# Shaping a minibinder against a copper(I)-binding protein

The target was a copper(I)-binding protein from Pseudomonadota.

Target sequence: MRVVAVLLALSAGCAHAADIEVVAPWTRATVRLLKVSSAYMELRSAQGATLVGASSPVAGSVELHEMRMEGDLMKMRFVPRLPLPAGKSVALTPGGYHLMLYDLKQQLQEGTRVPIRLDFEISGGGRESLQIQAEVRPLR

Starting binder sequence: EKEFIVYLRMDKNGDVEIRVEPADDDDDDDEEAVRNFQREIIESDGFLVFYQRPRKVKKDQIIIVKVN

Predicted starting complex, target first:
Amino acid sequence: MRVVAVLLALSAGCAHAADIEVVAPWTRATVRLLKVSSAYMELRSAQGATLVGASSPVAGSVELHEMRMEGDLMKMRFVPRLPLPAGKSVALTPGGYHLMLYDLKQQLQEGTRVPIRLDFEISGGGRESLQIQAEVRPLR
Amino acid sequence: EKEFIVYLRMDKNGDVEIRVEPADDDDDDDEEAVRNFQREIIESDGFLVFYQRPRKVKKDQIIIVKVN
């Protein structure tokens, strides 16, 4: 008696470009005079990718850096490319890889969010960009 | 009150090197104090104080930091 028309809405994989997962992005709040901050997150690409750039409307530039101890030296270097091996999580953490936000255009206040665009080279040679929102955490 | 001297320099590859030394010469507790200060810089992002603008670390820059 009752006919149920089942419309199978196949959301075919329109999000193929979203091979990359960004987990828990955050940045550190700033005091008024500090025009630099850093951002942290976990990155995972199922098929493999390389982080090759970043930007944010709240900063003059965003760069990927690495902090390492070499003997008794704390060494920071610019990292132009960060490989994301397929299926492996890569962490940006204090004391490791991190994003530097330079020439901040505003004070970053705890409880707000900072938009960051990440640029990737993906498997197969294409380019992809992701917009994320980094939570601003306390200075502590 | 402990004082540290922080040396900042850009090496030949454009990388920034940061070395921390105690401001006075008391040997026994200075090594642990330096290690603790380095850890605090890393964990609190305190190294951001040494960066005011992109790529503005001058060769052989010296900064004295007081820790209360």

All structures, and the effect of every sequence change, were computed rather than measured.

## The binder's helix and second strand

Relative to the starting design, which served as the first baseline, S44T did not alter the predicted association with the target. This helix serine had only grazed the target's R28 and R140, and threonine similarly grazed R28 and Y40. With so little contact, an extra methyl group probably had little to offer.

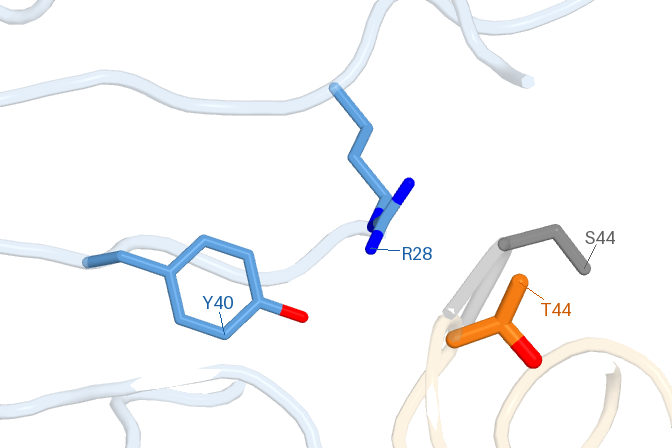
S44T near the target's R28 and Y40, with the old binder laid onto the new pose; the old side chain is gray, the new one orange and target residues blue. In every panel, a dashed line is a polar contact in that particular model; a bond that most other predictions lack is treated as absent in the text.

The Q38R/L48N/R55L mutant brought neither gain nor loss in predicted binding. In the baseline, the helix residue Q38 hydrogen-bonded to the backbone of the target's D72 and lay against its M74. In the binder's loop, L48 rested on the target's V36 and S37, while R55 had no lasting contact. The mutant could not be placed reliably, so the fate of these interactions was unknown.

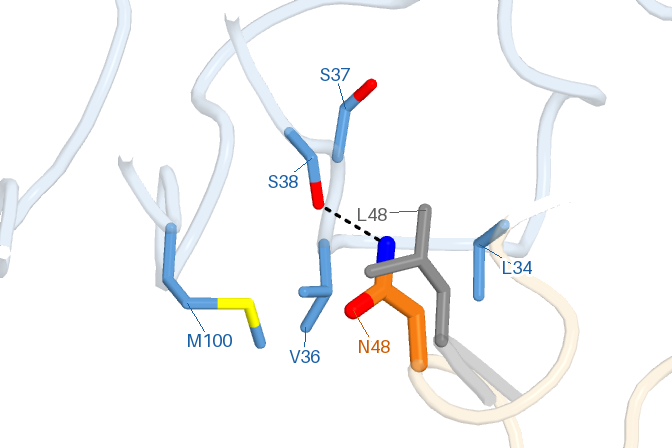
L48N with the target's L34, V36, S37, S38 and M100.

Modelling I42V suggested essentially unchanged binding. The helix isoleucine had leaned on the target's M74 and G95. Valine is similarly branched but one carbon smaller, and an uncertain pose left open whether it still reached them.

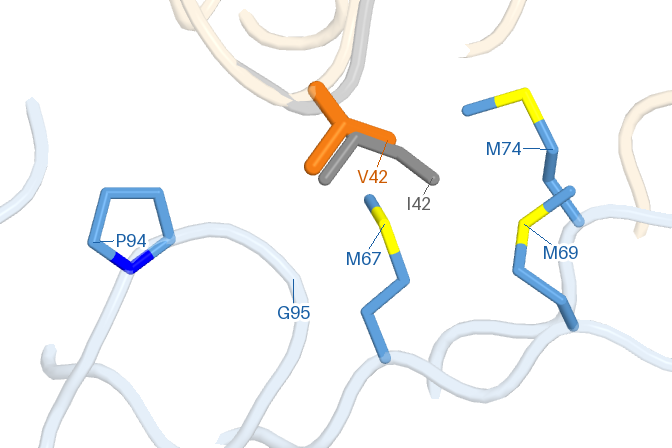
I42V with the target's M67, M69, M74, P94 and G95.

In the D15E mutant, the predicted interaction was preserved. On the binder's second strand, D15 had lain against the target's K75 and R77. The longer glutamate kept the R77 contact and formed a salt bridge with the target's R68, while the binder's D45 lost a hydrogen bond to the target's S38. Either acid appeared to suit this basic patch, and the baseline was unchanged.

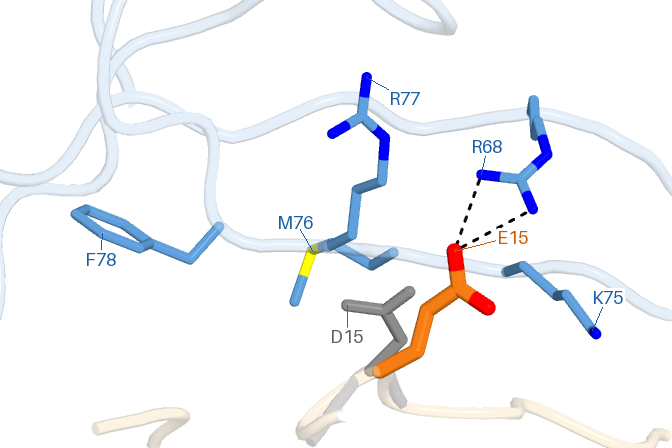
D15E with the target's R68, K75, M76, R77 and F78.

The R19I form was predicted to perform on a par with the baseline. R19, further along the same strand, had rested against the target's L73. Isoleucine might seem a natural partner for leucine, but no dependable pose emerged to show such a contact.

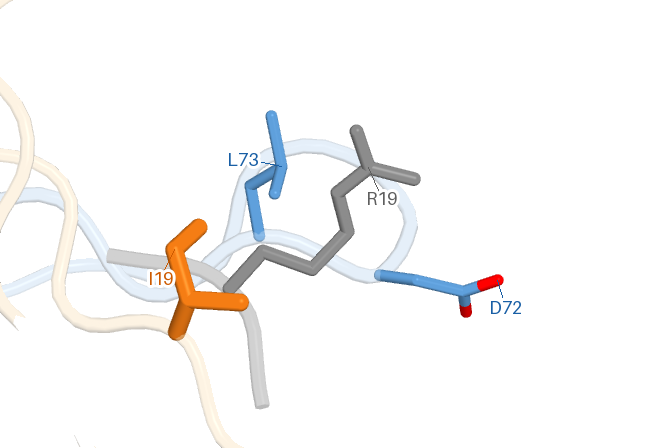
R19I beside the target's D72 and L73.

Relative to the baseline, V16W left the computed association about the same. The binder's V16 had paired with the target's M76 through backbone hydrogen bonding, which does not require a particular side chain. The mutant's placement was unresolved, however, so the tie did not establish that a bulky indole fitted there.

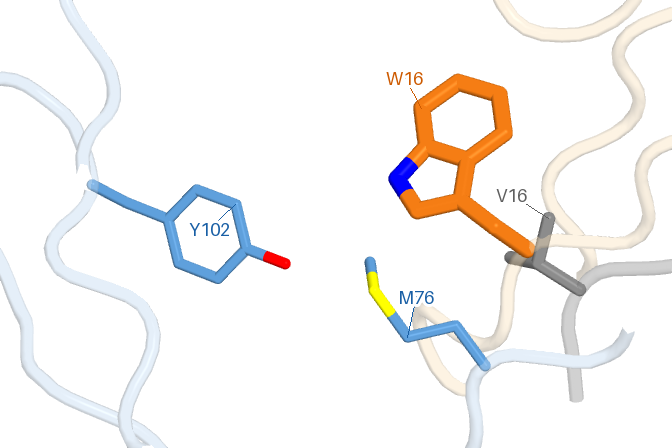
V16W with the target's M76 and Y102.

The R19K mutant offered no predicted advantage or penalty. Lysine lay against the target's L73 as arginine had, although the binder's Y51 lost contact with the target's V36. Since arginine, lysine and isoleucine fared alike, position 19 seemed to have no strong need for a charge.

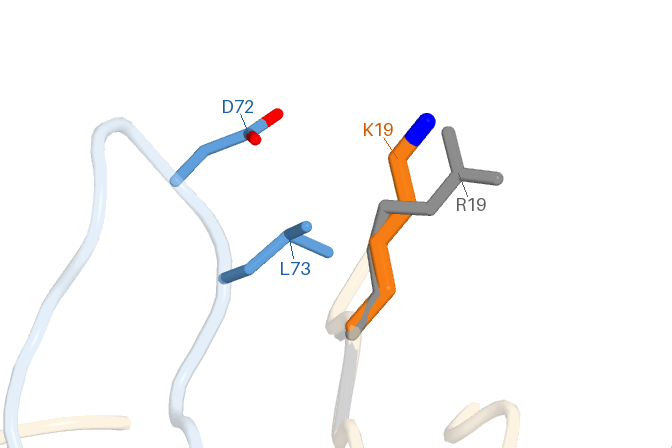
R19K beside the target's D72 and L73.

Modelling D11N/R19S/E43T suggested poorer binding, and the baseline was retained. D11, on the binder's first strand, had formed a salt bridge with the target's K75. The binder's R19 had touched the target's L73, and the backbone of E43 in the helix had hydrogen-bonded to the target's R28. Neutral asparagine cannot make a salt bridge, and serine offers little surface for packing. With simultaneous changes and no trustworthy pose, though, the loss could not be assigned to any one substitution.

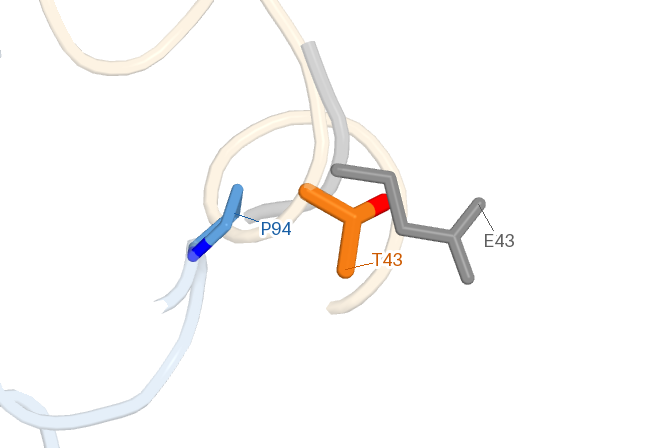
E43T near the target's P94.

## The binder's long loop

In the Y51D mutant, the predicted interaction was greatly strengthened, and this design became the baseline. Tyrosine had rested on the target's V36, whereas aspartate hardly reached it, and the binder's pose shifted. The binder's D15 gained a salt bridge with the target's R68, its E40 gained one with R140, and its I42 met M69. In exchange, the binder's Q38 lost its hydrogen bond to the target's D72 backbone, and its D45 gave up both packing and a salt bridge with R28.

The aspartate's own contacts did not explain so large a gain. A plausible inference was that replacing the aromatic ring with a small, charged side chain let the binder settle into a more favorable arrangement.

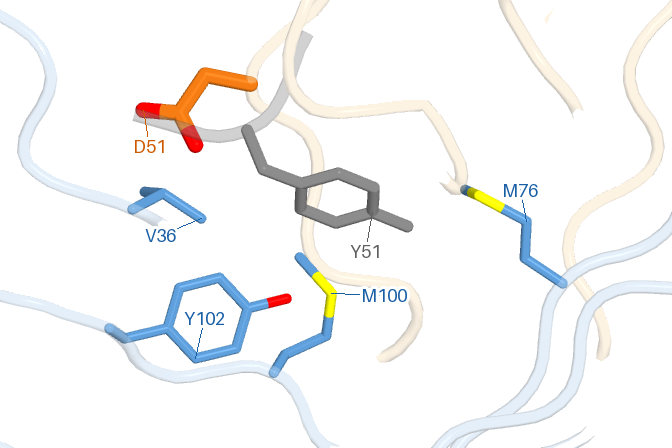
Y51D with the target's V36, M76, M100 and Y102.

The D60P form was predicted to outperform the new baseline and replaced it, with Y51D retained. Neither residue at this loop position made a persistent target contact. Elsewhere, the binder's D15 traded its salt bridge with the target's R68 for packing and a salt bridge with K75, plus a hydrogen bond to the F78 backbone. The salt bridge from the binder's E40 to the target's R140 disappeared, as did a backbone hydrogen bond from the binder's I42 to the target's G95. Proline restricts backbone motion, so it may have helped indirectly by steadying the loop.

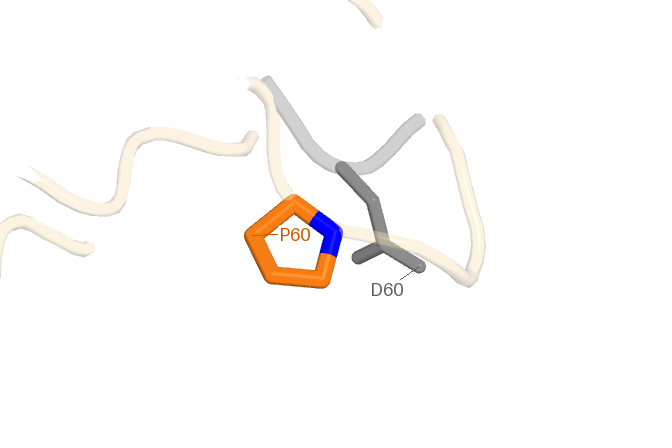
D60P, with the old binder laid onto the new pose and no target residue near enough to be drawn.

Relative to the Y51D/D60P baseline, R53A weakened the predicted association. The loop arginine had hydrogen-bonded to the target's S61, formed a salt bridge with E63 and lain against Y102. Alanine merely brushed the target's V36 and M100. The binder's Q38 and I42 regained hydrogen bonds, but its D15 lost contacts with the target's K75 and F78, and its V20 left M74. Arginine's long chain and positively charged tip appeared well matched to a site where an acid sat near an aromatic ring.

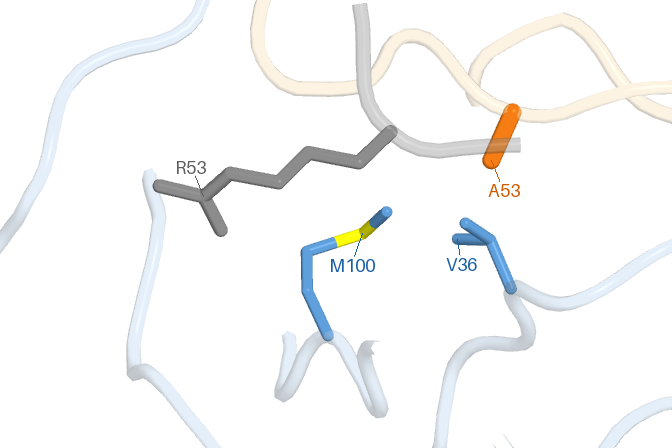
R53A near the target's V36 and M100, with the old binder laid onto the new pose.

## Where the binder's helix meets the loop

The G46I mutant was dropped, with far poorer predicted binding. Glycine, just beyond the helix, had made only glancing contact with the target's M67, and the mutant had no well-defined placement. Glycine can adopt backbone angles that are difficult for a β-branched residue, so isoleucine may have distorted the loop or simply been too large.

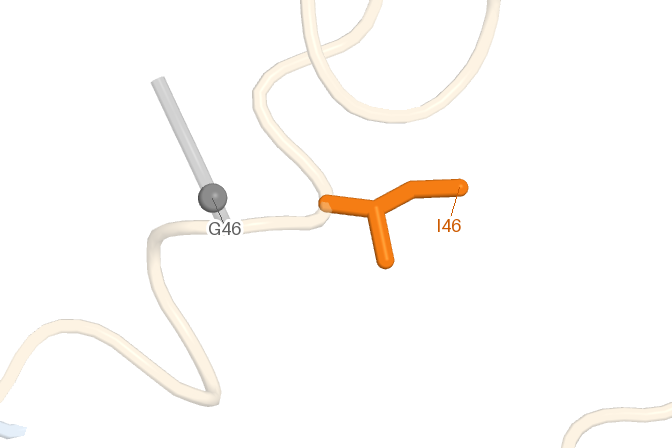
G46I, with the mutant laid onto the earlier design's pose and no target residue near enough to be drawn.

Modelling D11P/D45N/R53Y suggested much poorer binding. By this stage the binder's D11 only grazed the target's K75, and proline made no regular contact. The binder's D45 had hydrogen-bonded to the target's Y40 and the G95 backbone while lying against P94 and H98. Asparagine kept those bonds and added one to H98, but lost the P94 contact.

At binder position 53, tyrosine only skimmed the target's V36 and Y102, leaving the interactions with S61 and E63 unreplaced. The binder's D15 also lost its hold on the target's K75 and F78. Removing the arginine was a likely contributor, given R53A, but this mutant did not separate the effects of its substitutions.

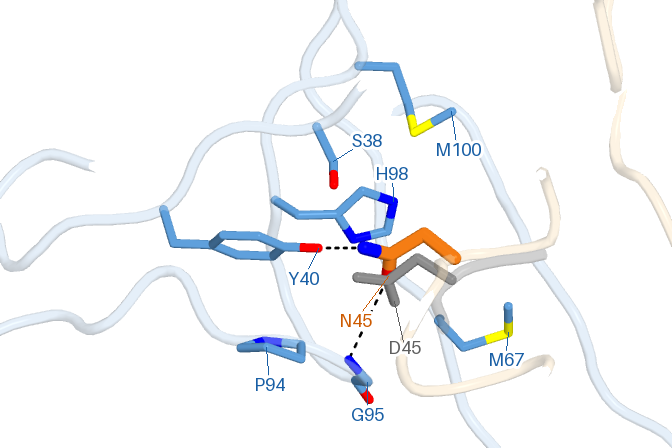
D45N with the target's S38, Y40, M67, P94, G95, H98 and M100.

In the R53Q mutant, the predicted interaction was greatly weakened. Glutamine lay against the target's V36 and Y102 but reproduced neither the hydrogen bond to S61 nor the salt bridge with E63. The binder's I42 gained contacts with the target's G95, while its D15 again lost those with K75 and F78. Polarity without arginine's charge and reach seemed insufficient, although the contacts did not explain why glutamine fared worse than alanine.

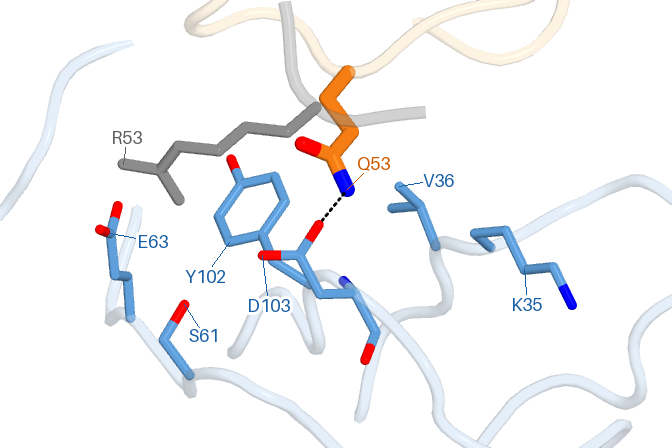
R53Q with the target's K35, V36, S61, E63, Y102 and D103.

The D45I form was predicted to perform far worse than the baseline, and no reliable pose was obtained. An isoleucine side chain cannot make the hydrogen bonds that aspartate had formed with the target's Y40 and G95 backbone. It probably left these polar groups without a partner, despite the nonpolar residues nearby.

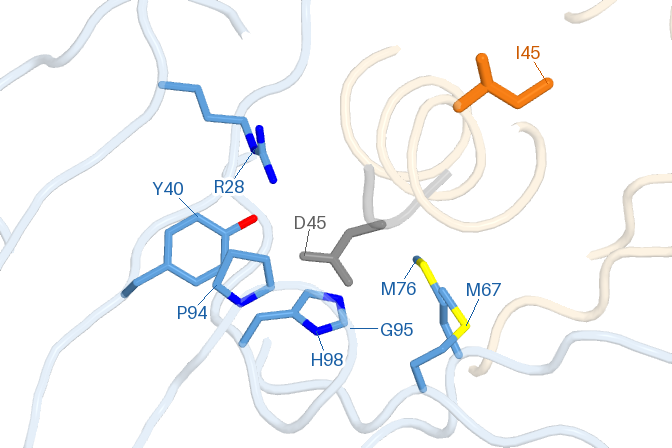
D45I among the target's R28, Y40, M67, M76, P94, G95 and H98, with the mutant laid onto the earlier design's pose.

Relative to the baseline, N36D made no appreciable difference to the computed association and was not carried forward. Neither residue at this helix position engaged the target consistently, which probably explained why the added charge mattered little.

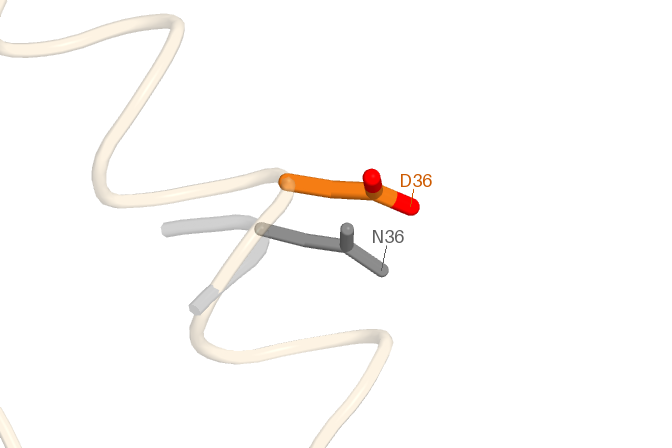
N36D, with no target residue near enough to be drawn.

The D45E mutant was set aside because its predicted binding was weaker. Glutamate preserved aspartate's contacts, added a hydrogen bond to the target's H98 and reached M100, and the binder's I42 settled against the target's G95. However, the binder's D15 lost its salt bridge with the target's K75 and its hydrogen bond to the F78 backbone. The extra methylene may have nudged the binder out of position, so that richer local contacts came at a cost elsewhere.

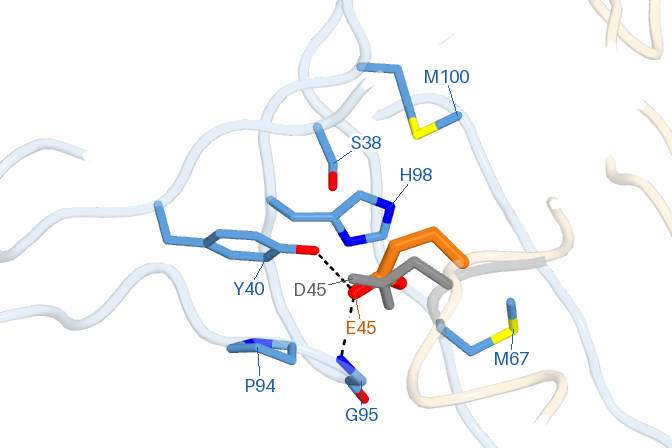
D45E with the target's S38, Y40, M67, P94, G95, H98 and M100.

Modelling V34I/F47Y/I62E suggested better binding, and all of these substitutions were kept. Binder positions 34, in the helix, and 62, in the third strand, had no sustained target contact before or after. The loop residue F47 had lain against the target's R28, V36, S37, S38 and M100. Tyrosine instead rested on R28, L34 and L139 and hydrogen-bonded to the A29 backbone, while the binder's I42 regained its backbone bond with the target's G95. Tyrosine's hydroxyl offered a plausible explanation, but F47Y was never tried alone, and the other substitutions could have acted through the binder's fold.

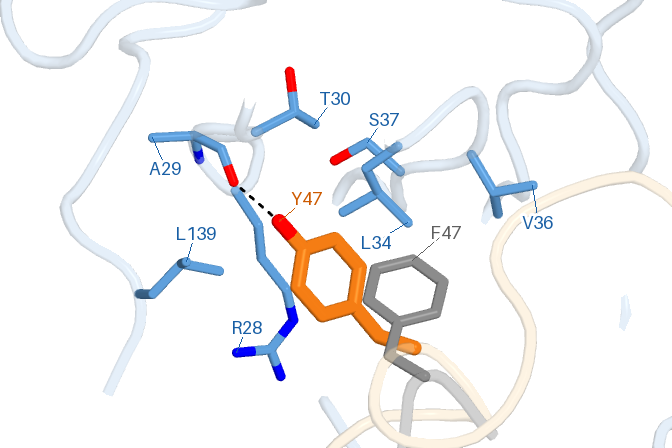
F47Y with the target's R28, A29, T30, L34, V36, S37 and L139.

## The interface as a whole

The best design overall carried V34I/F47Y/Y51D/D60P/I62E. Its interface was modelled with confidence, and its predicted binding was far better than that of the starting design.

Final binder sequence: EKEFIVYLRMDKNGDVEIRVEPADDDDDDDEEAIRNFQREIIESDGYLVFDQRPRKVKKPQEIIVKVN

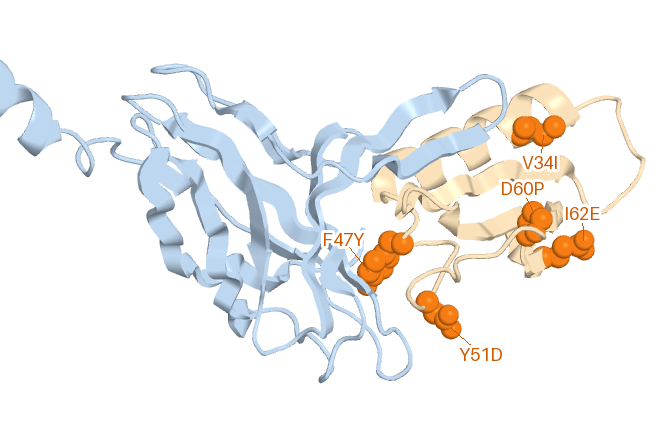
The whole final complex, with the target pale blue, the binder pale orange and side chains that differ from the start shown as orange spheres.

The predictions favored a binder that paired a strand with the target, joining the backbones of binder V16 and I18 to target M76 and M74. Acidic side chains at binder positions 15 and 17 complemented the target's K75 and R77. Nonpolar groups from binder I18, V20, I41 and I42 gathered around the target's M74, while binder F50 covered the target's V36, M76 and M100. Most of these side chains were never varied, so their roles rested on the models alone.

The clearest predicted preferences lay in the binder's loop. Position 45 favored a short acid facing the target's Y40, G95 and H98, position 46 glycine, and position 53 an arginine reaching the target's S61, E63 and Y102. Aspartate was favored over tyrosine at 51, where the final backbone bonded to that of the target's K35, and proline over aspartate at 60. Tyrosine at 47 belonged to the best combination, though its own contribution was unresolved.

The predictions argued against a hydrophobic or longer side chain at binder position 45, a bulky branched one at 46, and removal of the arginine at 53. They favored judging each substitution by the whole interface, since added contacts at one position could accompany weaker predicted binding.